Scientist: The target is the ribosomal-processing cysteine protease Prp from Ezakiella.

Target sequence: MIVVTLFKNEKGFYGFRSQGHAGYDDYGKDIVCAAVSVLTHTVYRSAIVNCQLKKGDYTEKMIEDDDESLMEFISKVQSDDLDLIMRTLLEGVKSLVESYGQFVRLEMEE

Starting binder: MSSSSSRVSLLLRIFAAIRDASRPLLRRFRRRGDDEAARQFAQVFDPVLRHFRRYFRRILDDDDDDD

Modelled complex:
Amino acid sequence: MIVVTLFKNEKGFYGFRSQGHAGYDDYGKDIVCAAVSVLTHTVYRSAIVNCQLKKGDYTEKMIEDDDESLMEFISKVQSDDLDLIMRTLLEGVKSLVESYGQFVRLEMEE
Amino acid sequence: MSSSSSRVSLLLRIFAAIRDASRPLLRRFRRRGDDEAARQFAQVFDPVLRHFRRYFRRILDDDDDDD
């Protein structure tokens, strides 16, 4: 199962974590994992480019091995654009959960 | 209302980037001759793209409904 967590506070959404590596069906799991990965990597790059984030404005953690997959991005700088970009990830993951809720779960963390 | 127009432009760039990011993956499957994997990925991802189009309409309608 993949768990996508959106980080938010009273100023809006400012980051995300995608965690999970379920090992029961390579073929089906690759498809859902690929869709999540496209969403998360695109939103990550869009946040940096469109919010003009510099080195030091955000933290990131990426783990990729056979037993664990983790991608985490947390911006120290908040803006309406960053909030909108993170909300776009939220809406994309909601769509996957509607169709593939056995493989993808959405959470929010303050 | 430049903030409203700025938000639409940003959403369109994000949508285009997401759509474009999926194309190299589909080409990789097709180059390998793995047409079934390519079809299954499109079946997973097409509903996501349709949802983004609906999401954009809701944002545009919210900005315009006050008129």

Colleague: Every structure, gain, loss or lack of change here is a computational estimate, not a measurement.

Scientist: What happens with L11V and R13M in the binder's first helix, plus Q40N and F52N in its second?

Colleague: Predicted binding is weaker, so the starting design stays. Neither sequence settles into a reliable position on the target, which leaves no contacts to explain the difference.

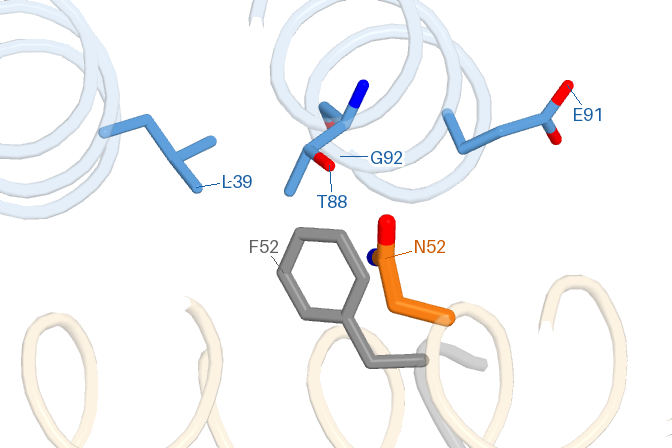
F52N near target L39, T88, E91 and G92, with the old side chain gray, the new one orange and target residues blue. Here and below, any dashes link polar atoms that lie close in one sampled model; the text counts only contacts that most of the models share.

Scientist: And L10V, Q40F, F41M and F45Q?

Colleague: That mutant underperforms the start in silico and is dropped. It trims one leucine and rearranges the second helix's aromatics, but its placement is also too uncertain to suggest a cause.

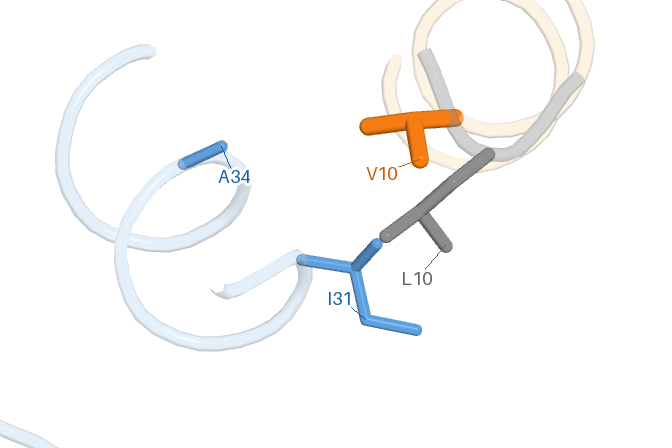
L10V near target I31 and A34, with the old binder overlaid on the new pose.

Scientist: What about A17G in the first helix, D34Y in the loop, and R54D and Y55F in the second helix?

Colleague: Together they are predicted to be beneficial, giving the best design so far, and a defined pose emerges. Binder Y34 rests against target K29, and F55 against target R87 and E91; rings can suit the hydrocarbon stems of such charged residues. G17 only grazes target T42, and D54 makes no lasting contact. The credit can't be divided among them.

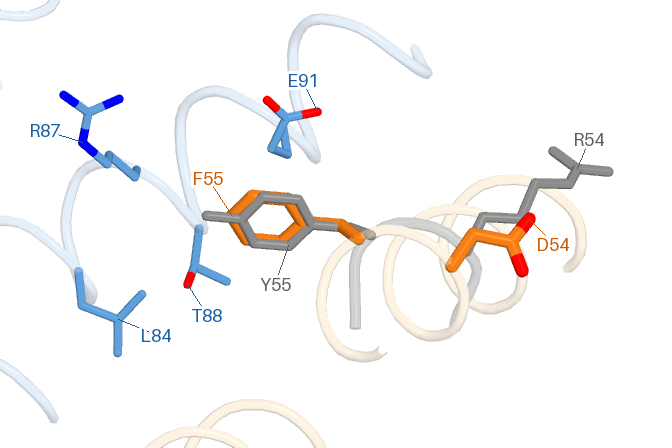
Y55F and R54D near target L84, R87, T88 and E91.

Scientist: From there, what does F41P do?

Colleague: It is expected to hurt, so F41 stays. That ring lies against target I31, A34 and A35, and with proline the pose becomes uncertain. Proline probably both uncovers this nonpolar patch and disrupts the second helix.

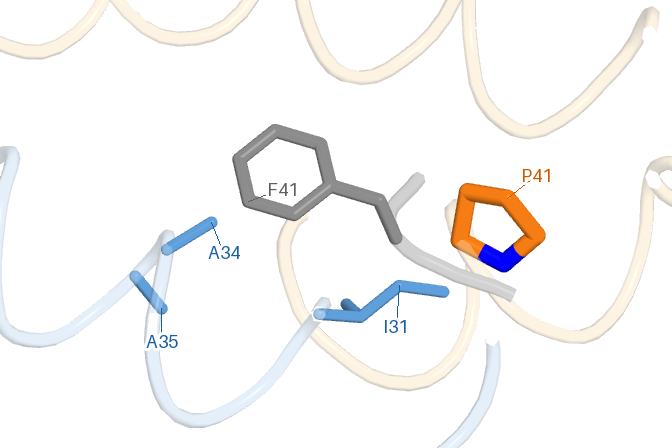
F41P near target I31, A34 and A35.

Scientist: How does L25T fare in the first helix?

Colleague: Predicted binding is much stronger, and the mutation is kept. Leucine presses on target A34, whereas threonine only brushes A34 and V38. Elsewhere, binder F29 gains target I31, V48 gains S95, and V44 shifts from I31 to A35, though F52 loses L39. The smaller side chain may let the helices seat better.

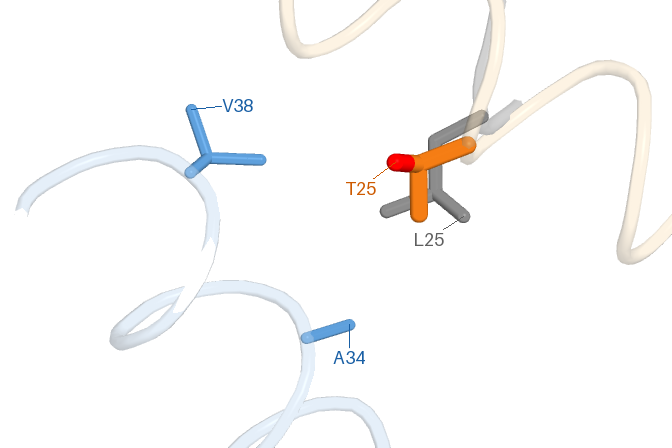
L25T near target A34 and V38.

Scientist: Now S6R and R7K in the first helix, with H51D in the second?

Colleague: This mutant outperforms by a wide margin in silico and becomes the best design so far. Binder R6 forms a salt bridge with target D81, where serine had no steady partner. K7 retains the contact with target L84. Position 51 trades its hydrogen bond to target E91 for one to S95, although aspartate sits near the like-charged E98. Binder A21 also gains target V38, and F55 gains T88. The salt bridge is a plausible contributor, but it isn't isolated.

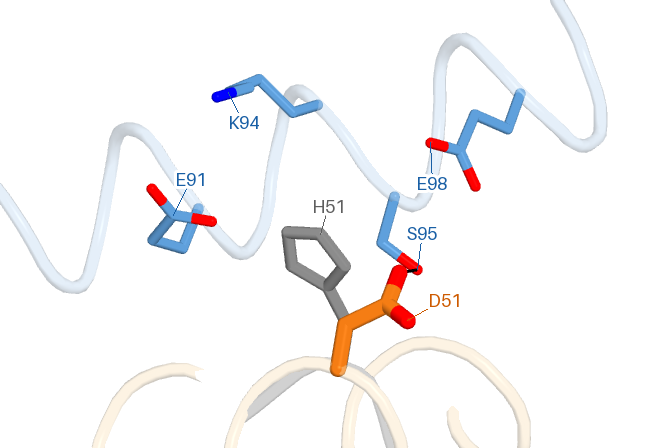
H51D near target E91, K94, S95 and E98.

Scientist: What comes of L10Y, I14K, R32Q and D51Q?

Colleague: They are predicted to be strongly deleterious and are discarded, with no reliable pose remaining. Binder L10 and I14 both contact target I85, so a bulky ring and a charge may fit poorly there. R32's hydrogen bond to the target G28 backbone and D51's to S95 are also at stake.

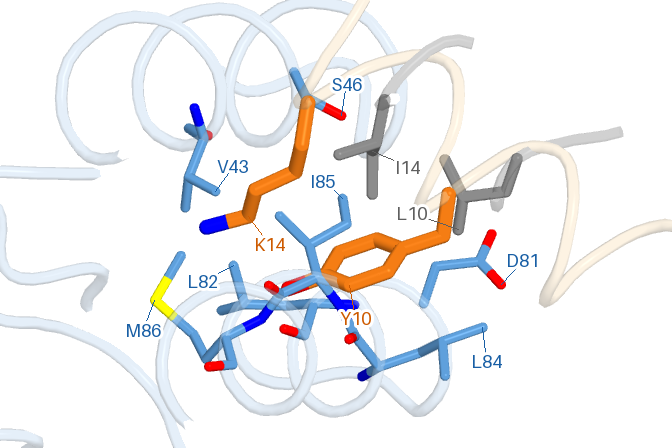
L10Y and I14K overlaid on the earlier pose, near target V43, S46, D81, L82, L84, I85 and M86.

Scientist: Take F29S, F41L, V48I and D51E.

Colleague: Predicted binding is far weaker, so none is kept. The pose is no longer defined. Binder F29 and F41 share target I31 and A34, and removing both rings may strip that cover. Changes to V48 and D51, both beside target S95, could contribute too.

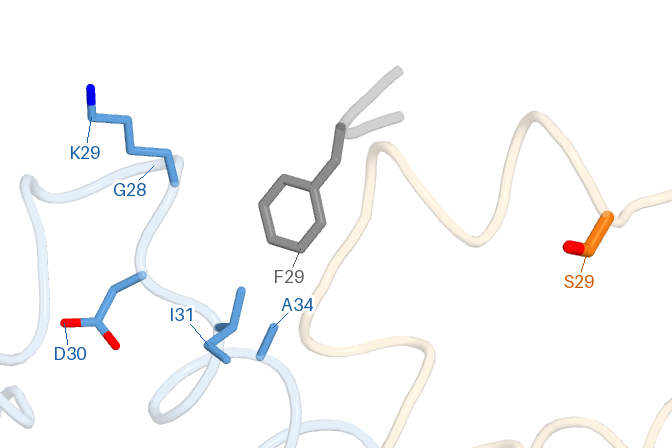
F29S overlaid on the earlier pose, near target G28, K29, D30, I31 and A34.

Scientist: And A21R, F29E, Q40F and F45S?

Colleague: That set is expected to hurt badly and is set aside, as the binder finds no settled position. Its A21, F29 and F45 meet largely nonpolar target surface, including I31, V38 and L39, which probably disfavors charged or polar replacements. Phenylalanine also can't make Q40's hydrogen bond to target Y24.

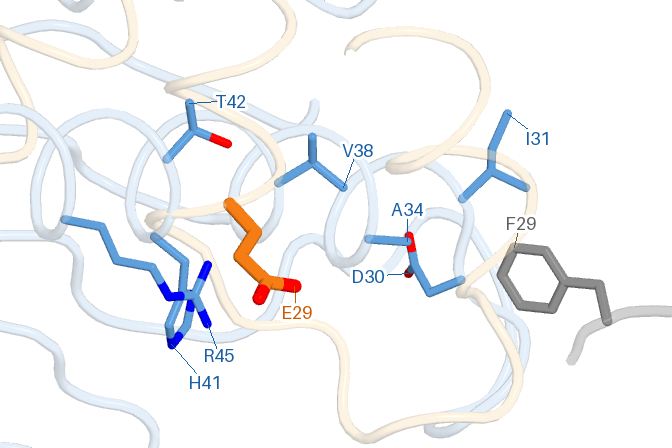
F29E overlaid on the earlier pose, near target D30, I31, A34, V38, H41, T42 and R45.

Scientist: How about R6E, F29L, D51G and F55Y?

Colleague: The mutant underperforms severely in silico and is dropped. Its pose is unreliable, so causes are guesses. R6E replaces the partner of target D81 with a like charge, and D51G removes the side chain beside target S95. The others alter rings lying against target I31 and T88, respectively.

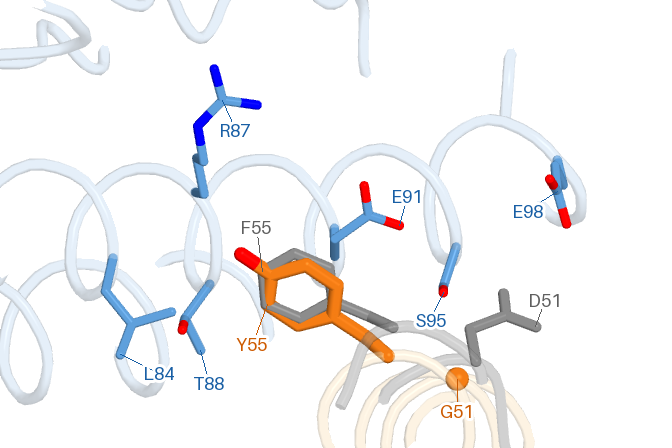
F55Y and D51G near target L84, R87, T88, E91, S95 and E98.

Scientist: What if the second helix takes A37F, Q40W and F45M?

Colleague: That is predicted to be very harmful, and the best design so far stands. No clear pose survives. Binder A37 and Q40 sit by target I31, where two large rings might crowd the interface, while methionine may not match F45's fit against target A35, V38 and L39.

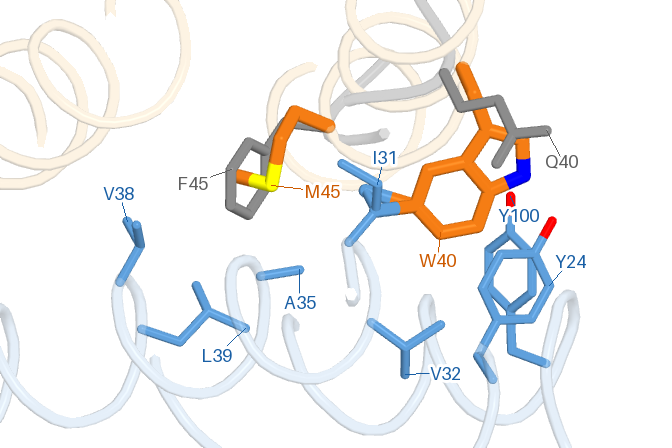
Q40W and F45M near target Y24, I31, V32, A35, V38, L39 and Y100.

Scientist: What do L11I, I14T and F45Q do?

Colleague: Predicted binding is much weaker, so they aren't adopted. Binder position 11 still meets target L84, and T14 loses I85 but hydrogen-bonds to S46. Q45 merely skims target A35 and V38, losing L39, and binder Q40's bond to target Y24 disappears. Replacing a ring with a polar group on that greasy patch is the likeliest cause, though unproven.

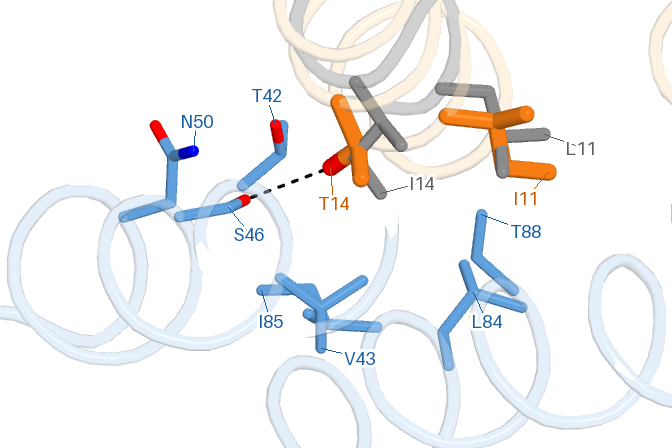
I14T and L11I near target T42, V43, S46, N50, L84, I85 and T88.

Scientist: And L10T alone?

Colleague: It is predicted to be markedly deleterious, so L10 stays. Leucine spans target N50, D81 and I85; threonine keeps I85 and picks up L84 but loses the other two. The site seems to need leucine's reach and nonpolar bulk.

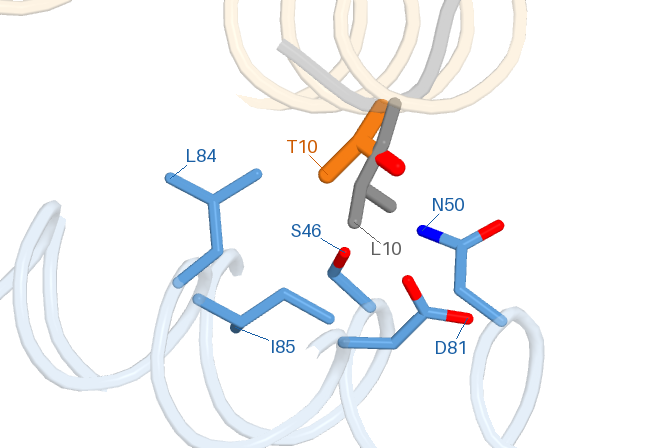
L10T near target S46, N50, D81, L84 and I85.

Scientist: What about Y34T in the loop?

Colleague: That is expected to hurt considerably, and tyrosine is retained. Its ring lies along target K29, which threonine hardly reaches, and binder A21 also loses target V38. The ring may anchor this end of the binder.

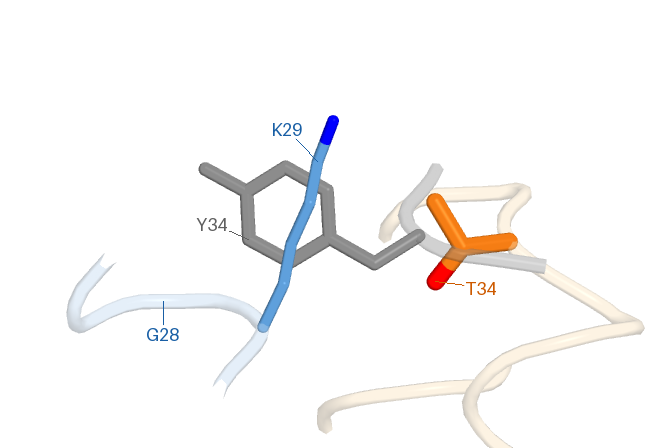
Y34T near target G28 and K29.

Scientist: Consider G17L, Q40E, F41Y and F52T.

Colleague: The combination falls far behind in silico and is discarded. Binder E40 hydrogen-bonds to target Y100 as well as Y24, Y41 keeps phenylalanine's partners, and L17 only grazes target T42 and S46. But T52 scarcely reaches target T88 and G92, where F52 covers both plus E91. Lost packing may outweigh the added bond, though no single mutation can be blamed.

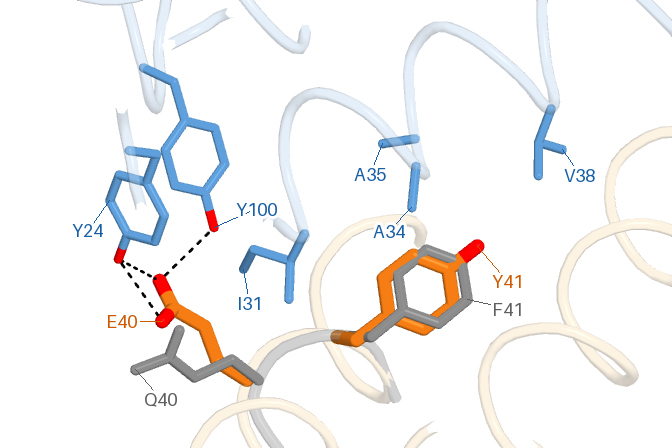
F41Y and Q40E near target Y24, I31, A34, A35, V38 and Y100.

Scientist: How do K7I, R13D and D51E fare?

Colleague: Predicted binding is far weaker, and they are left out. The pose becomes uncertain. R13D replaces the hydrogen-bond partner of target N50 with an acid, K7I alters the contact with target L84, and D51E might bring its charge nearer target E98. Any could matter.

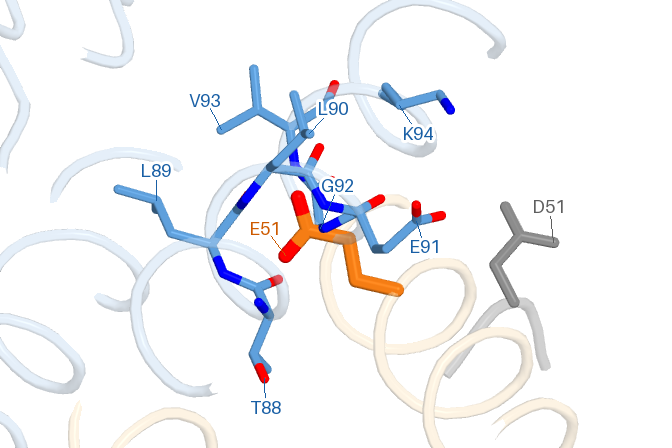
D51E overlaid on the earlier pose, near target residues T88 through K94.

Scientist: What does Q40W do by itself?

Colleague: It is predicted to be very harmful, so Q40 remains. Glutamine hydrogen-bonds to target Y24 and touches I31, whereas tryptophan leaves no dependable pose, perhaps through crowding. This mutation could suffice to explain the earlier result with A37F and F45M.

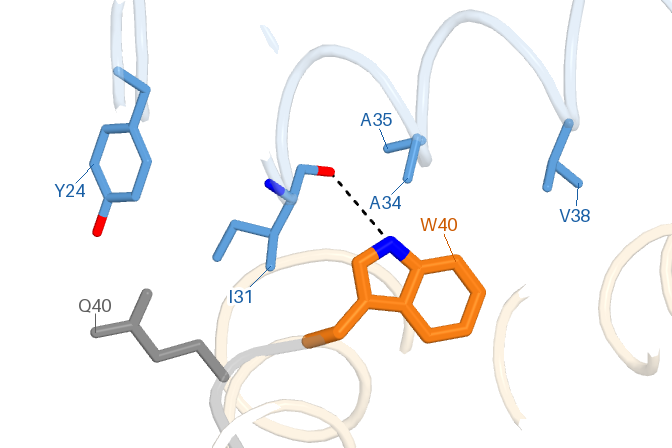
Q40W near target Y24, I31, A34, A35 and V38.

Scientist: And L11Q, F29G, Y34M and D51N?

Colleague: The mutant underperforms greatly in silico and is dropped, again lacking a settled pose. Both binder rings that meet target K29 are removed, which plausibly loosens that end. Binder L11's nonpolar contact with target L84 and D51's bond to S95 may suffer too.

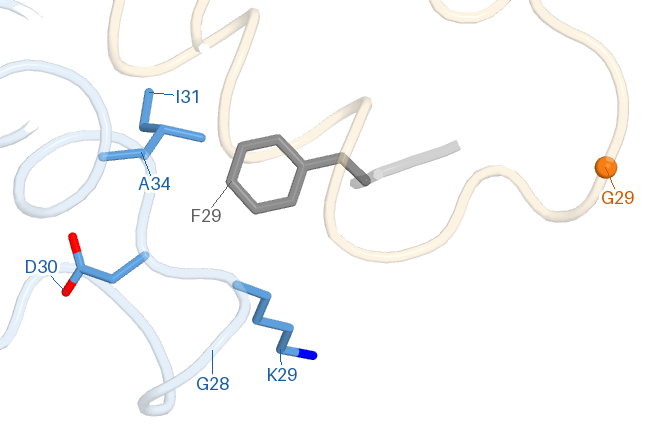
F29G overlaid on the earlier pose, near target G28, K29, D30, I31 and A34.

Scientist: What about I14T with V44L, P47R and F52L?

Colleague: Together they are expected to help, and all are kept. Binder L44 adds target I31 and L96 to valine's A35 and Y100, apparently filling that hydrophobic site better. T14 again gives up target I85 and hydrogen-bonds to S46, so it isn't necessarily what hurt its earlier mutant. L52 preserves the contacts with target T88, E91 and G92. R47 only brushes target S95 and S99, losing a backbone hydrogen bond to S95, but removing proline may steady the helix. Their separate contributions are unknown.

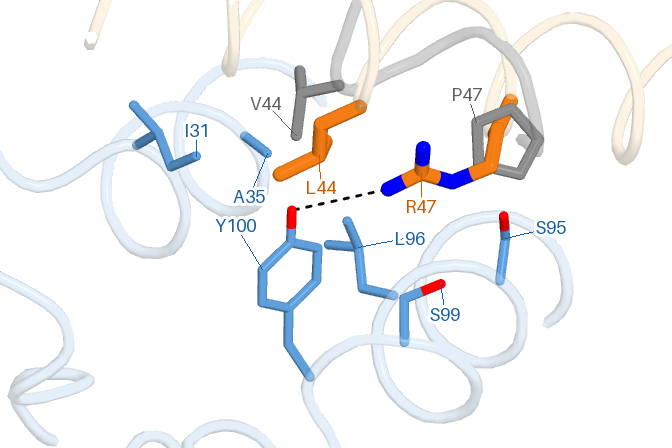
V44L and P47R near target I31, A35, S95, L96, S99 and Y100.

Scientist: Which design is best overall?

Colleague: That one, with a well-defined modelled interface and much stronger predicted binding than the start.

Final binder: MSSSSRKVSLLLRTFAGIRDASRPTLRRFRRRGYDEAARQFAQLFDRVLRDLRDFFRRILDDDDDDD

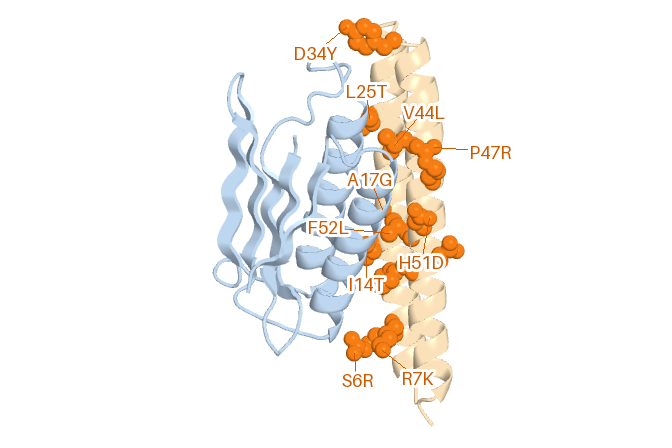
The final complex, with the target pale blue, the binder pale orange and side chains that differ from the start as orange spheres.

Scientist: So what does this target want from a binder?

Colleague: The predictions favor nonpolar cover for target I31, A34, A35, V38, L39 and L96, from binder F29, F41, L44, F45 and V48, with a small threonine at 25 and a ring at 34 against target K29. Toward target L84, I85, T88 and E91, they favor binder L10 and hydrophobic residues at 52 and 55. Polar links accompany these: binder R6 to target D81, R13 to N50, T14 to S46, R32 to G28, D51 to S95 and R58 to E91.

The clearest things to avoid, each predicted to hurt alone, are proline at binder position 41, tryptophan at 40 and threonine at 10 or 34. Combined mutations also suggest, less firmly, avoiding small or polar residues at 29, 45 and 52.